User: The target is a bacterial PilZ domain-containing protein.

Target sequence: MEDRRKDQRYDSKLDFSIKSPGDGLLSAQSVNVSARGLSCITSDAIPTMSKLNVQMELPFSNGAKEKFECTGVVVRSEKLDDGRFNVAIYFLEISEAMQGVVERYLAELA

Starting nanobody, numbered sequentially along the chain: QVQLQESGGGLVQAGGSLRLSCAASGSDISGALAGWYRQAPGKQREFVAISLGDQTLYAGSVKGRFTISRDNAKNTVYLQMNSLEPEDTAVYYCNVMKDWSSYWGQGTQVTVSA

Backbone model:
């Protein structure tokens, strides 16, 4: 049974970090977030189909921050006019606990 | 709206092969991220293989044994599974991500006996 509430994308500027096997940590800021993935702007291209560890701290209205972590995959990396890249990341593997965290965060944005 | 119909599951002995099919209807999926996940009893659903354009990515446990492919003219995604092991026993689900919406099939059972 498909739950379509998770398809909504929200404009949200979150600081997050990306780590691929063997590579250093890259920090970035999201442009929008959904239960399925996020987009962000980076200074360097990240190749399509790169598998990444995604780590974010999600701020809640009560002042708490909760850690979100999952495995993601780059599905688009598009060069912008200013030389930066618009990168879309799909959450490839996500635990039930982490799915709950991101869904609670998104519910506050609705 | 994308609807996904899976087929090709069944019972097979270890070392055998199966080919799973996922026929999509309602929308063209040729530009979409499509793939296969599986869920064994008592475990979380896990990634098996995904395809985007001519690129593919496999879980380590199936790399070299499974091959994902597409027939865009038939709007269909395939998973060829060779050298099957009992640990591959699971319900296999087709997944398509299109326009930020995620679509799932109902699943097809694969059972690998020793």
């Amino acid at each position: 049974m498909e739950d379509r509430r998770k398809d909504q994308r929200y404009d949200s500027k979150l600081d997050f970090s990306i780590k691929s096997p063997g590579d250093g940590l890259l920090s970035a800021q999201s442009v929008n977030v959904s239960a399925r993935g996020l987009s962000c702007i980076t200074s360097d291209a990240i190749p399509t189909m790169s598998k990444l560890n995604v780590q974010m701290e999600l701020p809640f209205s009560n002042g708490a921050k909760e850690k979100f972590e999952c495995t993601g995959v780059v599905v688009r990396s598009e060069k912008l006019d200013d030389g930066r890249f618009n990168v879309a990341i799909y959450f490839l593997e996500i635990s039930e606990a982490m799915q709950g965290v991101v869904e609670r965060y998104l519910a506050e944005l609705a | 709206q994308v609807q996904l119909q899976e087929s090709g599951g069944g019972l097979v002995q270890a070392g055998g092969s199966l080919r799973l099919s996922c026929a999509a209807s309602g929308s063209d999926i040729s530009g979409a991220l499509a793939g296969w996940y599986r869920q064994a009893p008592g475990k979380q659903r896990e990634f098996v293989a995904i395809s985007l354009g001519d690129q593919t990515l496999y879980a380590g446990s199936v790399k070299g044994r499974f091959t994902i492919s597409r027939d865009n003219a038939k709007n269909t995604v395939y998973l060829q599974m060779n050298s099957l092991e009992p640990e591959d026993t699971a319900v296999y689900y087709c997944n398509v991500m299109k326009d930020w919406s995620s679509y799932w099939g109902q699943g097809t059972q694969v059972t690998v006996s020793a």

Reply: All structures and effects on binding here are a prediction model's presumably reasonable guesses, and none has been measured.

User: The first step makes L33->E in the binder's CDR1 and L57->N in CDR2. L33 rests against target V75 and Y90, and L57 against target K51. What happens?

Reply: Predicted affinity is much lower, and the model finds no reliable pose. Burying a carboxylate against valine and an aromatic ring is probably costly, though N57 may contribute. The starting design remains the template, the best so far, on which the next step builds.

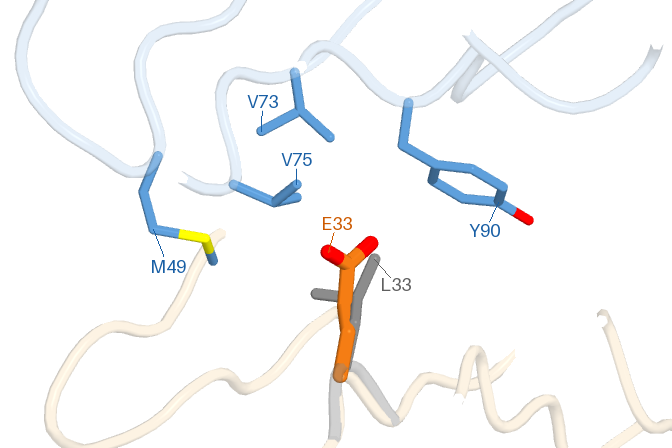
L33->E on the template's pose near target V75 and Y90, with the old side chain gray, the new one orange and target residues blue. Here and below, any dashes link polar atoms that lie close in one sampled model; the description keeps to bonds found in a majority of the models.

User: What about positive charges in place of those leucines, L33->K and L57->R?

Reply: Again predicted affinity is far lower, with no trustworthy pose. K33 would bring charge to a nonpolar patch, and R57 might repel target K51.

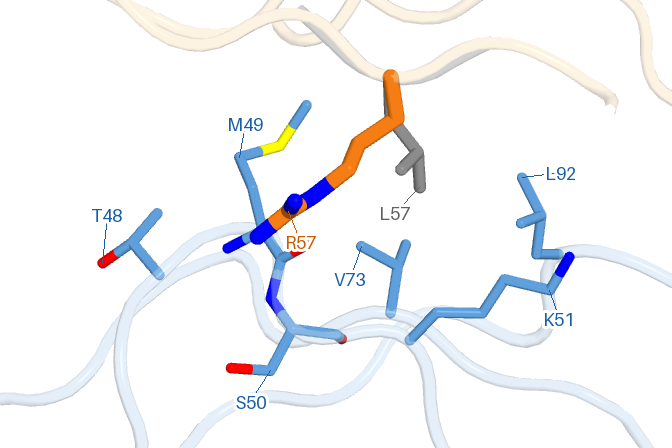
L57->R laid onto the template's pose, near target M49, K51 and V73.

User: Next come M97->R and S101->R in CDR3. M97 lies against target Y90, and S101 hydrogen-bonds to target D7.

Reply: Predicted affinity is higher, and both replacements enter the template. R97 keeps the Y90 contact and adds a hydrogen bond to the target's F91 backbone, a plausible source of the gain. R101 leans on D7 but sits near the like charge of target R4. Their contributions cannot be separated.

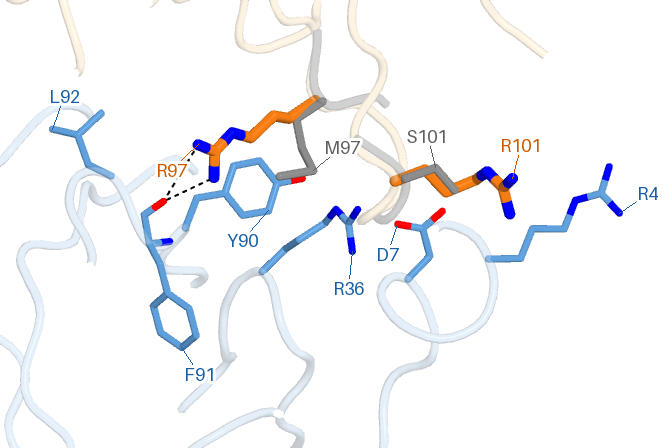
M97->R and S101->R with target R4, D7, Y90 and F91.

User: How do L52->V and S102->G fare? L52, in CDR2, touches target M49 and V75, while S102, in CDR3, touches target R36.

Reply: They give much lower predicted affinity. V52 reaches only M49, G102 merely grazes target D7 and R36, and binder Q55 loses its hydrogen bond to the target's T48 backbone. Both smaller residues probably leave gaps.

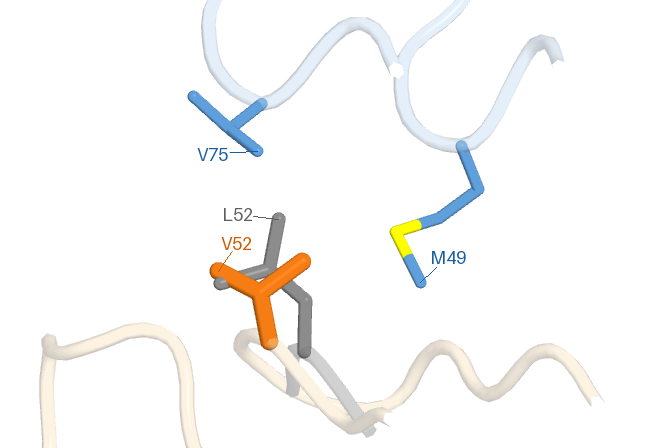
L52->V beside target M49 and V75.

User: And L52->I with W100->L? The CDR3 tryptophan spans target R9, G37, L38, A88 and Y90.

Reply: Predicted affinity ends up far lower. L100 retains only R9, suggesting that leucine cannot cover the ring's broad footprint. I52 misses target V75 despite matching leucine in size, so shape may matter. Binder Q55 again loses its backbone bond, and binder R101 leaves target D7.

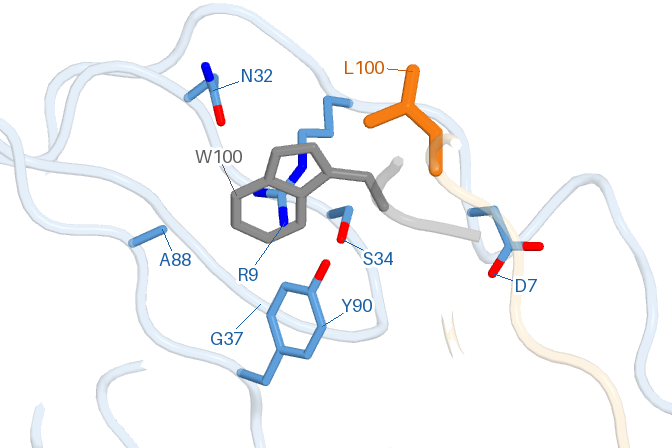
W100->L with target R9, G37, A88 and Y90.

User: Suppose L57, next to target K51, and W100 both become isoleucine: L57->I and W100->I.

Reply: The result is much lower predicted affinity. The pose shifts, I100 has no lasting contact, and I57 only brushes target V73. Binder Y37 and R97 lose their bonds to the target's L92 and F91 backbone. Removing the tryptophan may unseat the whole interface.

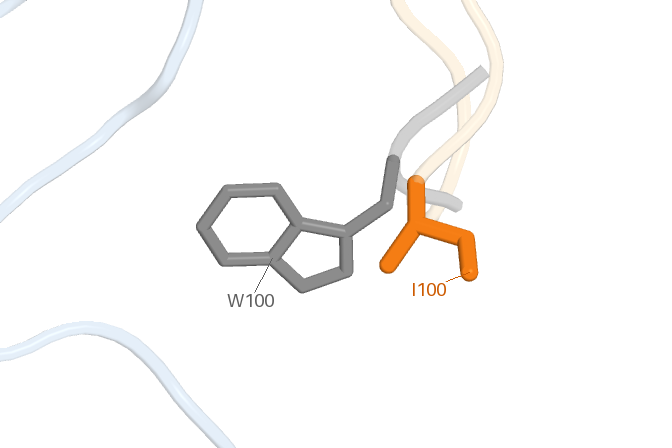
W100->I, with the old binder laid onto the new pose.

User: What do L57->D and R101->Y do? The old residues touch target K51 and D7, respectively.

Reply: Predicted affinity is sharply lower. Yet D57 forms a salt bridge with K51, and Y101 still meets D7, so the contacts leave the drop unexplained. Perhaps the bridge does not repay the cost of stripping water from aspartate.

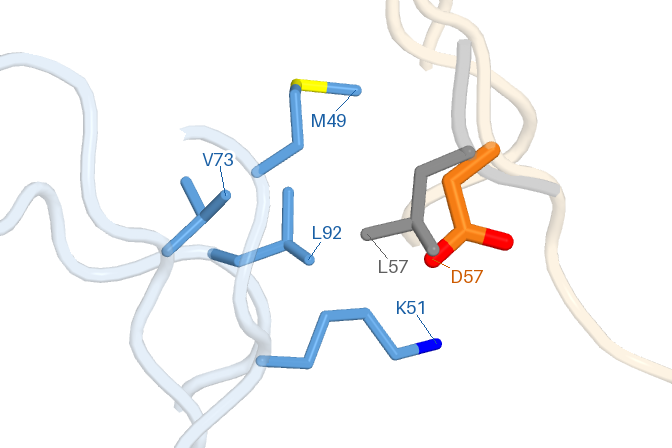
L57->D with target M49, K51 and V73.

User: Now take L33->I and L52->A. In the template both leucines touch target M49 and V75, and L33 also reaches Y90.

Reply: This pair has far lower predicted affinity. I33 loses M49, A52 loses V75, and binder Q55's backbone bond disappears. Binder W104 gains a hydrogen bond to target E2, apparently too little to offset the thinner hydrophobic packing.

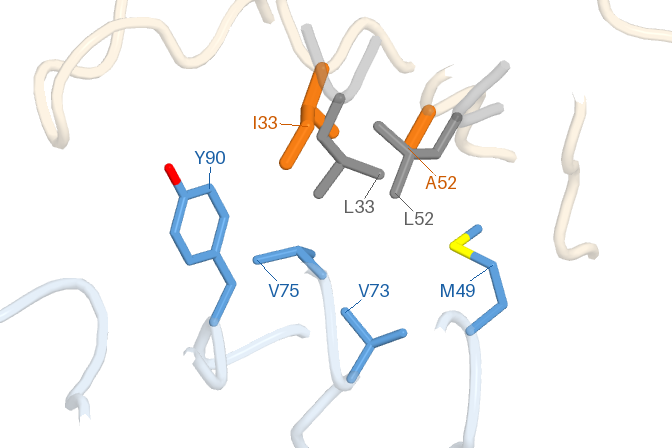
L33->I and L52->A against target M49, V75 and Y90.

User: What about L33->Y on that patch, with S102->E where serine meets target R36?

Reply: Predicted affinity is about the same, so the template stays. Y33 keeps target V75 and Y90 but not M49, E102 makes a salt bridge with R36, and binder W100 loses target A88. Gains and losses may cancel.

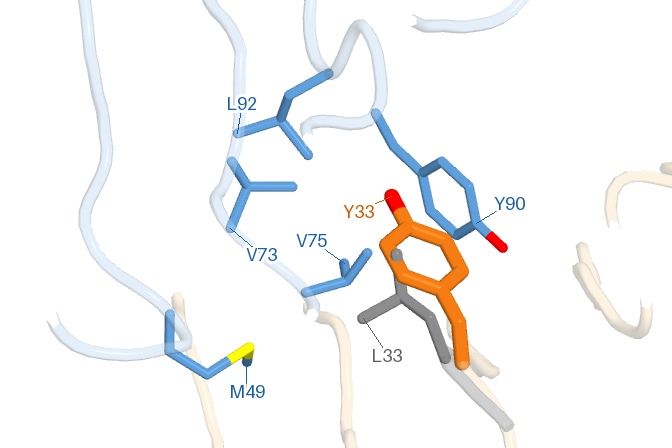
L33->Y with target M49, V75 and Y90.

User: The next step is I50->V and L52->W in CDR2. I50 covers target M49, V73 and L92, and L52 covers M49 and V75.

Reply: Here predicted affinity is lower. W52 keeps both partners and bonds to the V75 backbone, and binder W100 gains target I89. However, V50 holds only L92, and binder L33 loses V75. The shorter valine or crowding by the new ring could be responsible.

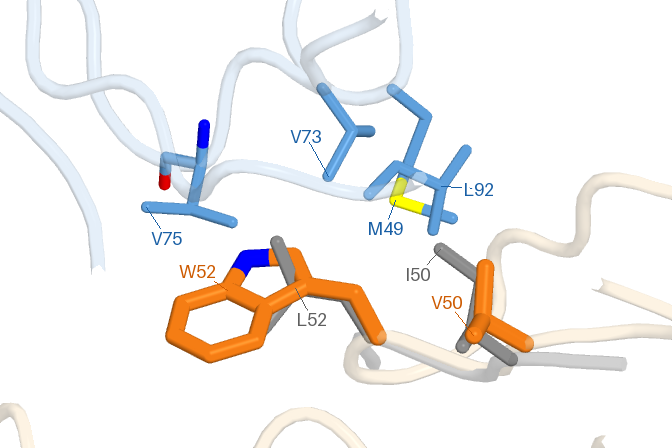
I50->V and L52->W with target M49, V73, V75 and L92.

User: And S51->G with L57->Q? Binder S51 hardly touches target M49, and L57 lies along target K51.

Reply: Predicted affinity comes out lower. G51 stays marginal, while Q57 touches both target residues and bonds to the M49 backbone. Binder W100 loses target Y90, and glycine may loosen CDR2, but the contacts give no clear cause.

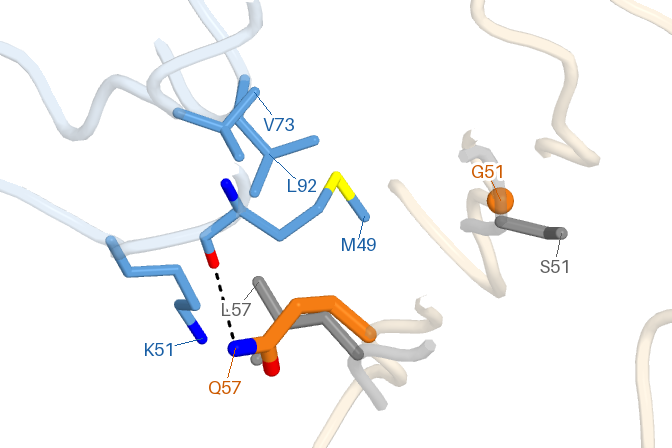
S51->G and L57->Q near target M49 and K51.

User: Consider L52->R, on target M49 and V75, together with D99->K, where the CDR3 aspartate just skims target Y90.

Reply: Lower predicted affinity follows. R52 touches V75 and bonds to its backbone but gives up M49, and binder L33 loses V75. K99 remains peripheral, and binder F47 gains a backbone bond to target E93. The new polar contacts seem a poor trade for hydrophobic packing.

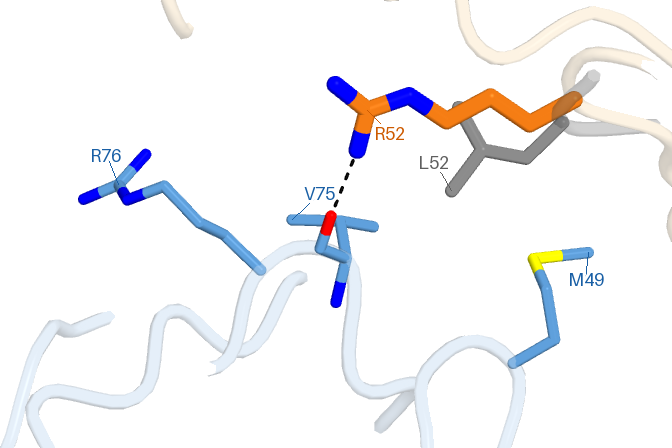
L52->R with target M49, V75 and R76.

User: What if L52->W and W100->L are combined, swapping the residues that face target V75 and A88?

Reply: Predicted affinity is far lower, and no dependable pose emerges. Every step that removes W100 fares badly, which points to its loss, although none tests that alone.

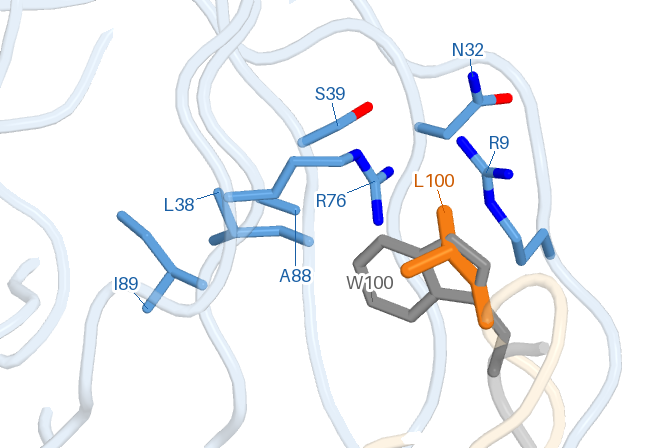
W100->L with target R9, L38 and A88.

User: Next are L33->I, on target M49, V75 and Y90, and R97->E. R97 touches Y90 and bonds to the target's F91 backbone.

Reply: These leave predicted affinity much lower. I33 again misses M49. E97 keeps Y90 and forms a salt bridge with target R36, but the F91 bond is gone. That may matter, since glutamate cannot donate a hydrogen bond to a backbone carbonyl.

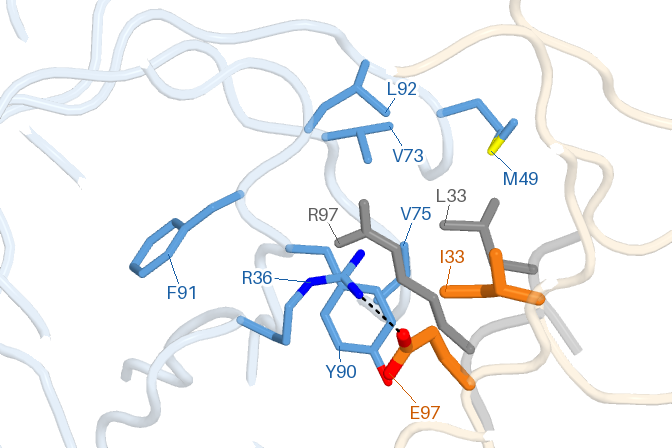
L33->I and R97->E with target R36, M49, Y90 and F91.

User: How about L57->I, beside target K51, with K98->R in CDR3, where lysine has no consistent contact?

Reply: Predicted affinity is essentially unchanged, and neither is kept. I57 touches target M49 and K51, R98 grazes target Y90, and binder Y37 loses its bond to the target's L92 backbone. Isoleucine looks tolerable at 57, further implicating W100->I in the earlier drop.

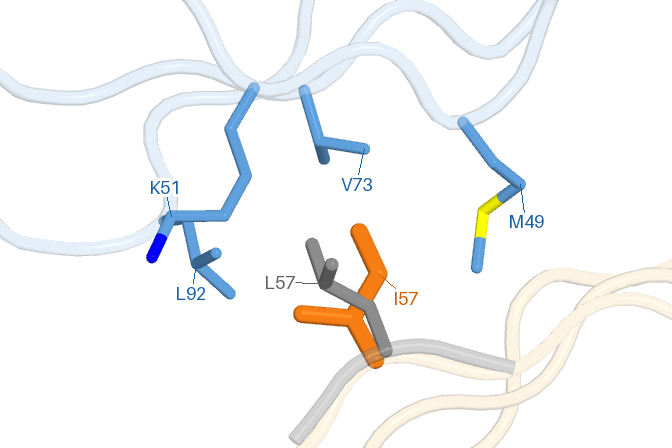
L57->I with target M49, K51 and V73.

User: Then R97->Q and K98->Q, replacing the arginine at target Y90 and F91 and its uninvolved neighbor?

Reply: Predicted affinity is a great deal lower. Q97 keeps Y90 without the F91 bond, Q98 makes no lasting contact, and binder Y37 loses its L92 bond. Glutamine may be too short to stand in for arginine at 97.

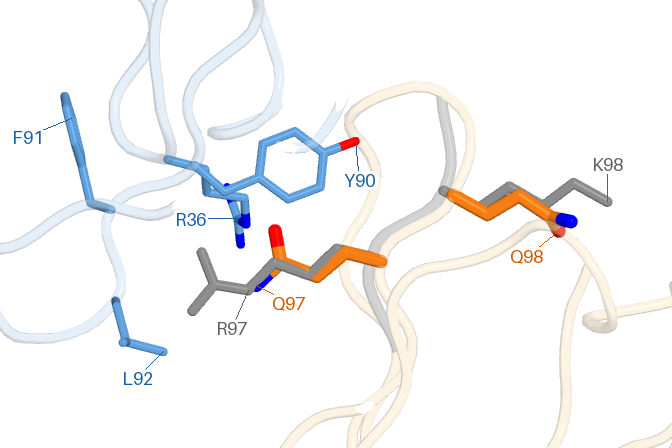
R97->Q and K98->Q near target R36, Y90 and F91.

User: What happens with L33->R and S51->F? L33 sits on target M49, V75 and Y90, and S51 scarcely reaches M49.

Reply: The pair shows much lower predicted affinity and no credible pose. That fits the other charged residues tried at 33, though a bulky F51 could also distort CDR2.

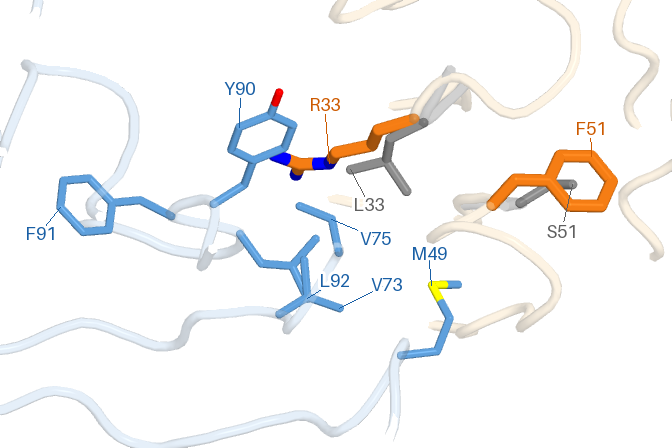
L33->R and S51->F laid onto the template's pose, near target M49, V75 and Y90.

User: And K98->Q with S102->T? K98 has no regular partner, and S102 rests on target R36.

Reply: Predicted affinity is higher, so both join the template. T102 keeps R36 and its backbone hydrogen-bonds to target D7, while Q98 only brushes target Y90. Threonine's branching may steady the loop, though neither replacement is tested alone. The result also suggests that R97->Q drove the earlier loss.

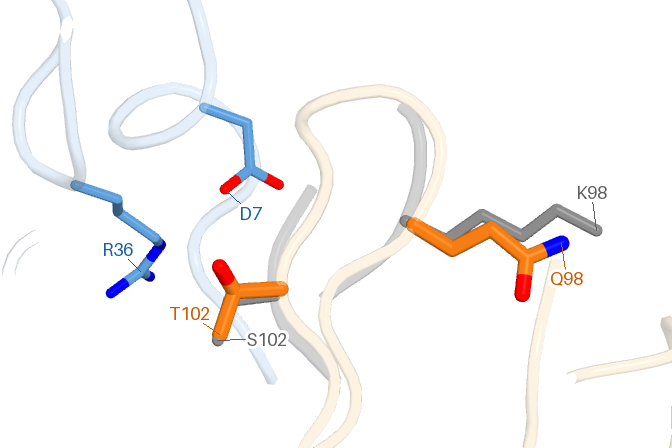
K98->Q and S102->T with target D7 and R36.

User: Which design is best overall, and what does this target want?

Reply: The best carries M97->R, K98->Q, S101->R and S102->T, all in CDR3. Its predicted affinity is far higher than the start's, with moderate confidence in the modelled interface.

Final sequence: QVQLQESGGGLVQAGGSLRLSCAASGSDISGALAGWYRQAPGKQREFVAISLGDQTLYAGSVKGRFTISRDNAKNTVYLQMNSLEPEDTAVYYCNVRQDWRTYWGQGTQVTVSA

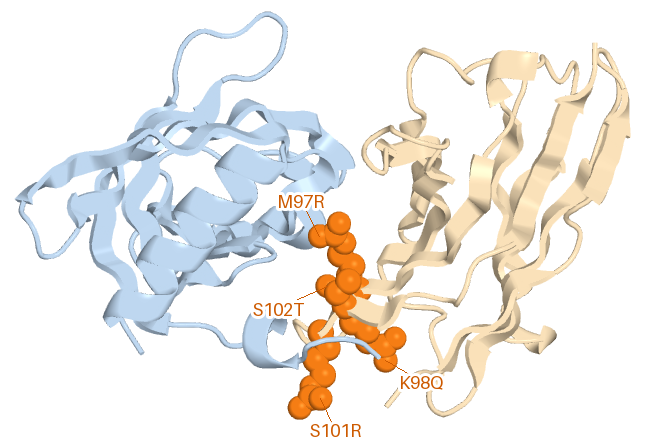
The whole final complex, with the target pale blue, the binder pale orange and the changed side chains as orange spheres.

The predictions favor hydrophobic cover for target M49, V73, V75, Y90 and L92, supplied by binder L33, I50 and L52. Tyrosine may be tolerated at 33, and leucine or isoleucine suits 57, beside target K51. Binder F47 lies on target L92 and E93, while binder Y37, Q44 and Q55 bond to the target backbone at L92, I94 and T48.

In CDR3, they favor tryptophan at 100, spread over target R9, L38, S39, A88 and Y90, and arginine at 97, bonding to the target backbone at R36 and F91. Binder R101 and T102 meet target D7, with T102 also against R36.

As replacements always come in pairs, individual effects are inferred. Still, the predictions argue against charge at 33, smaller or beta-branched residues at 52, aliphatic substitutes for W100, and giving up existing packing or backbone bonds for a new salt bridge.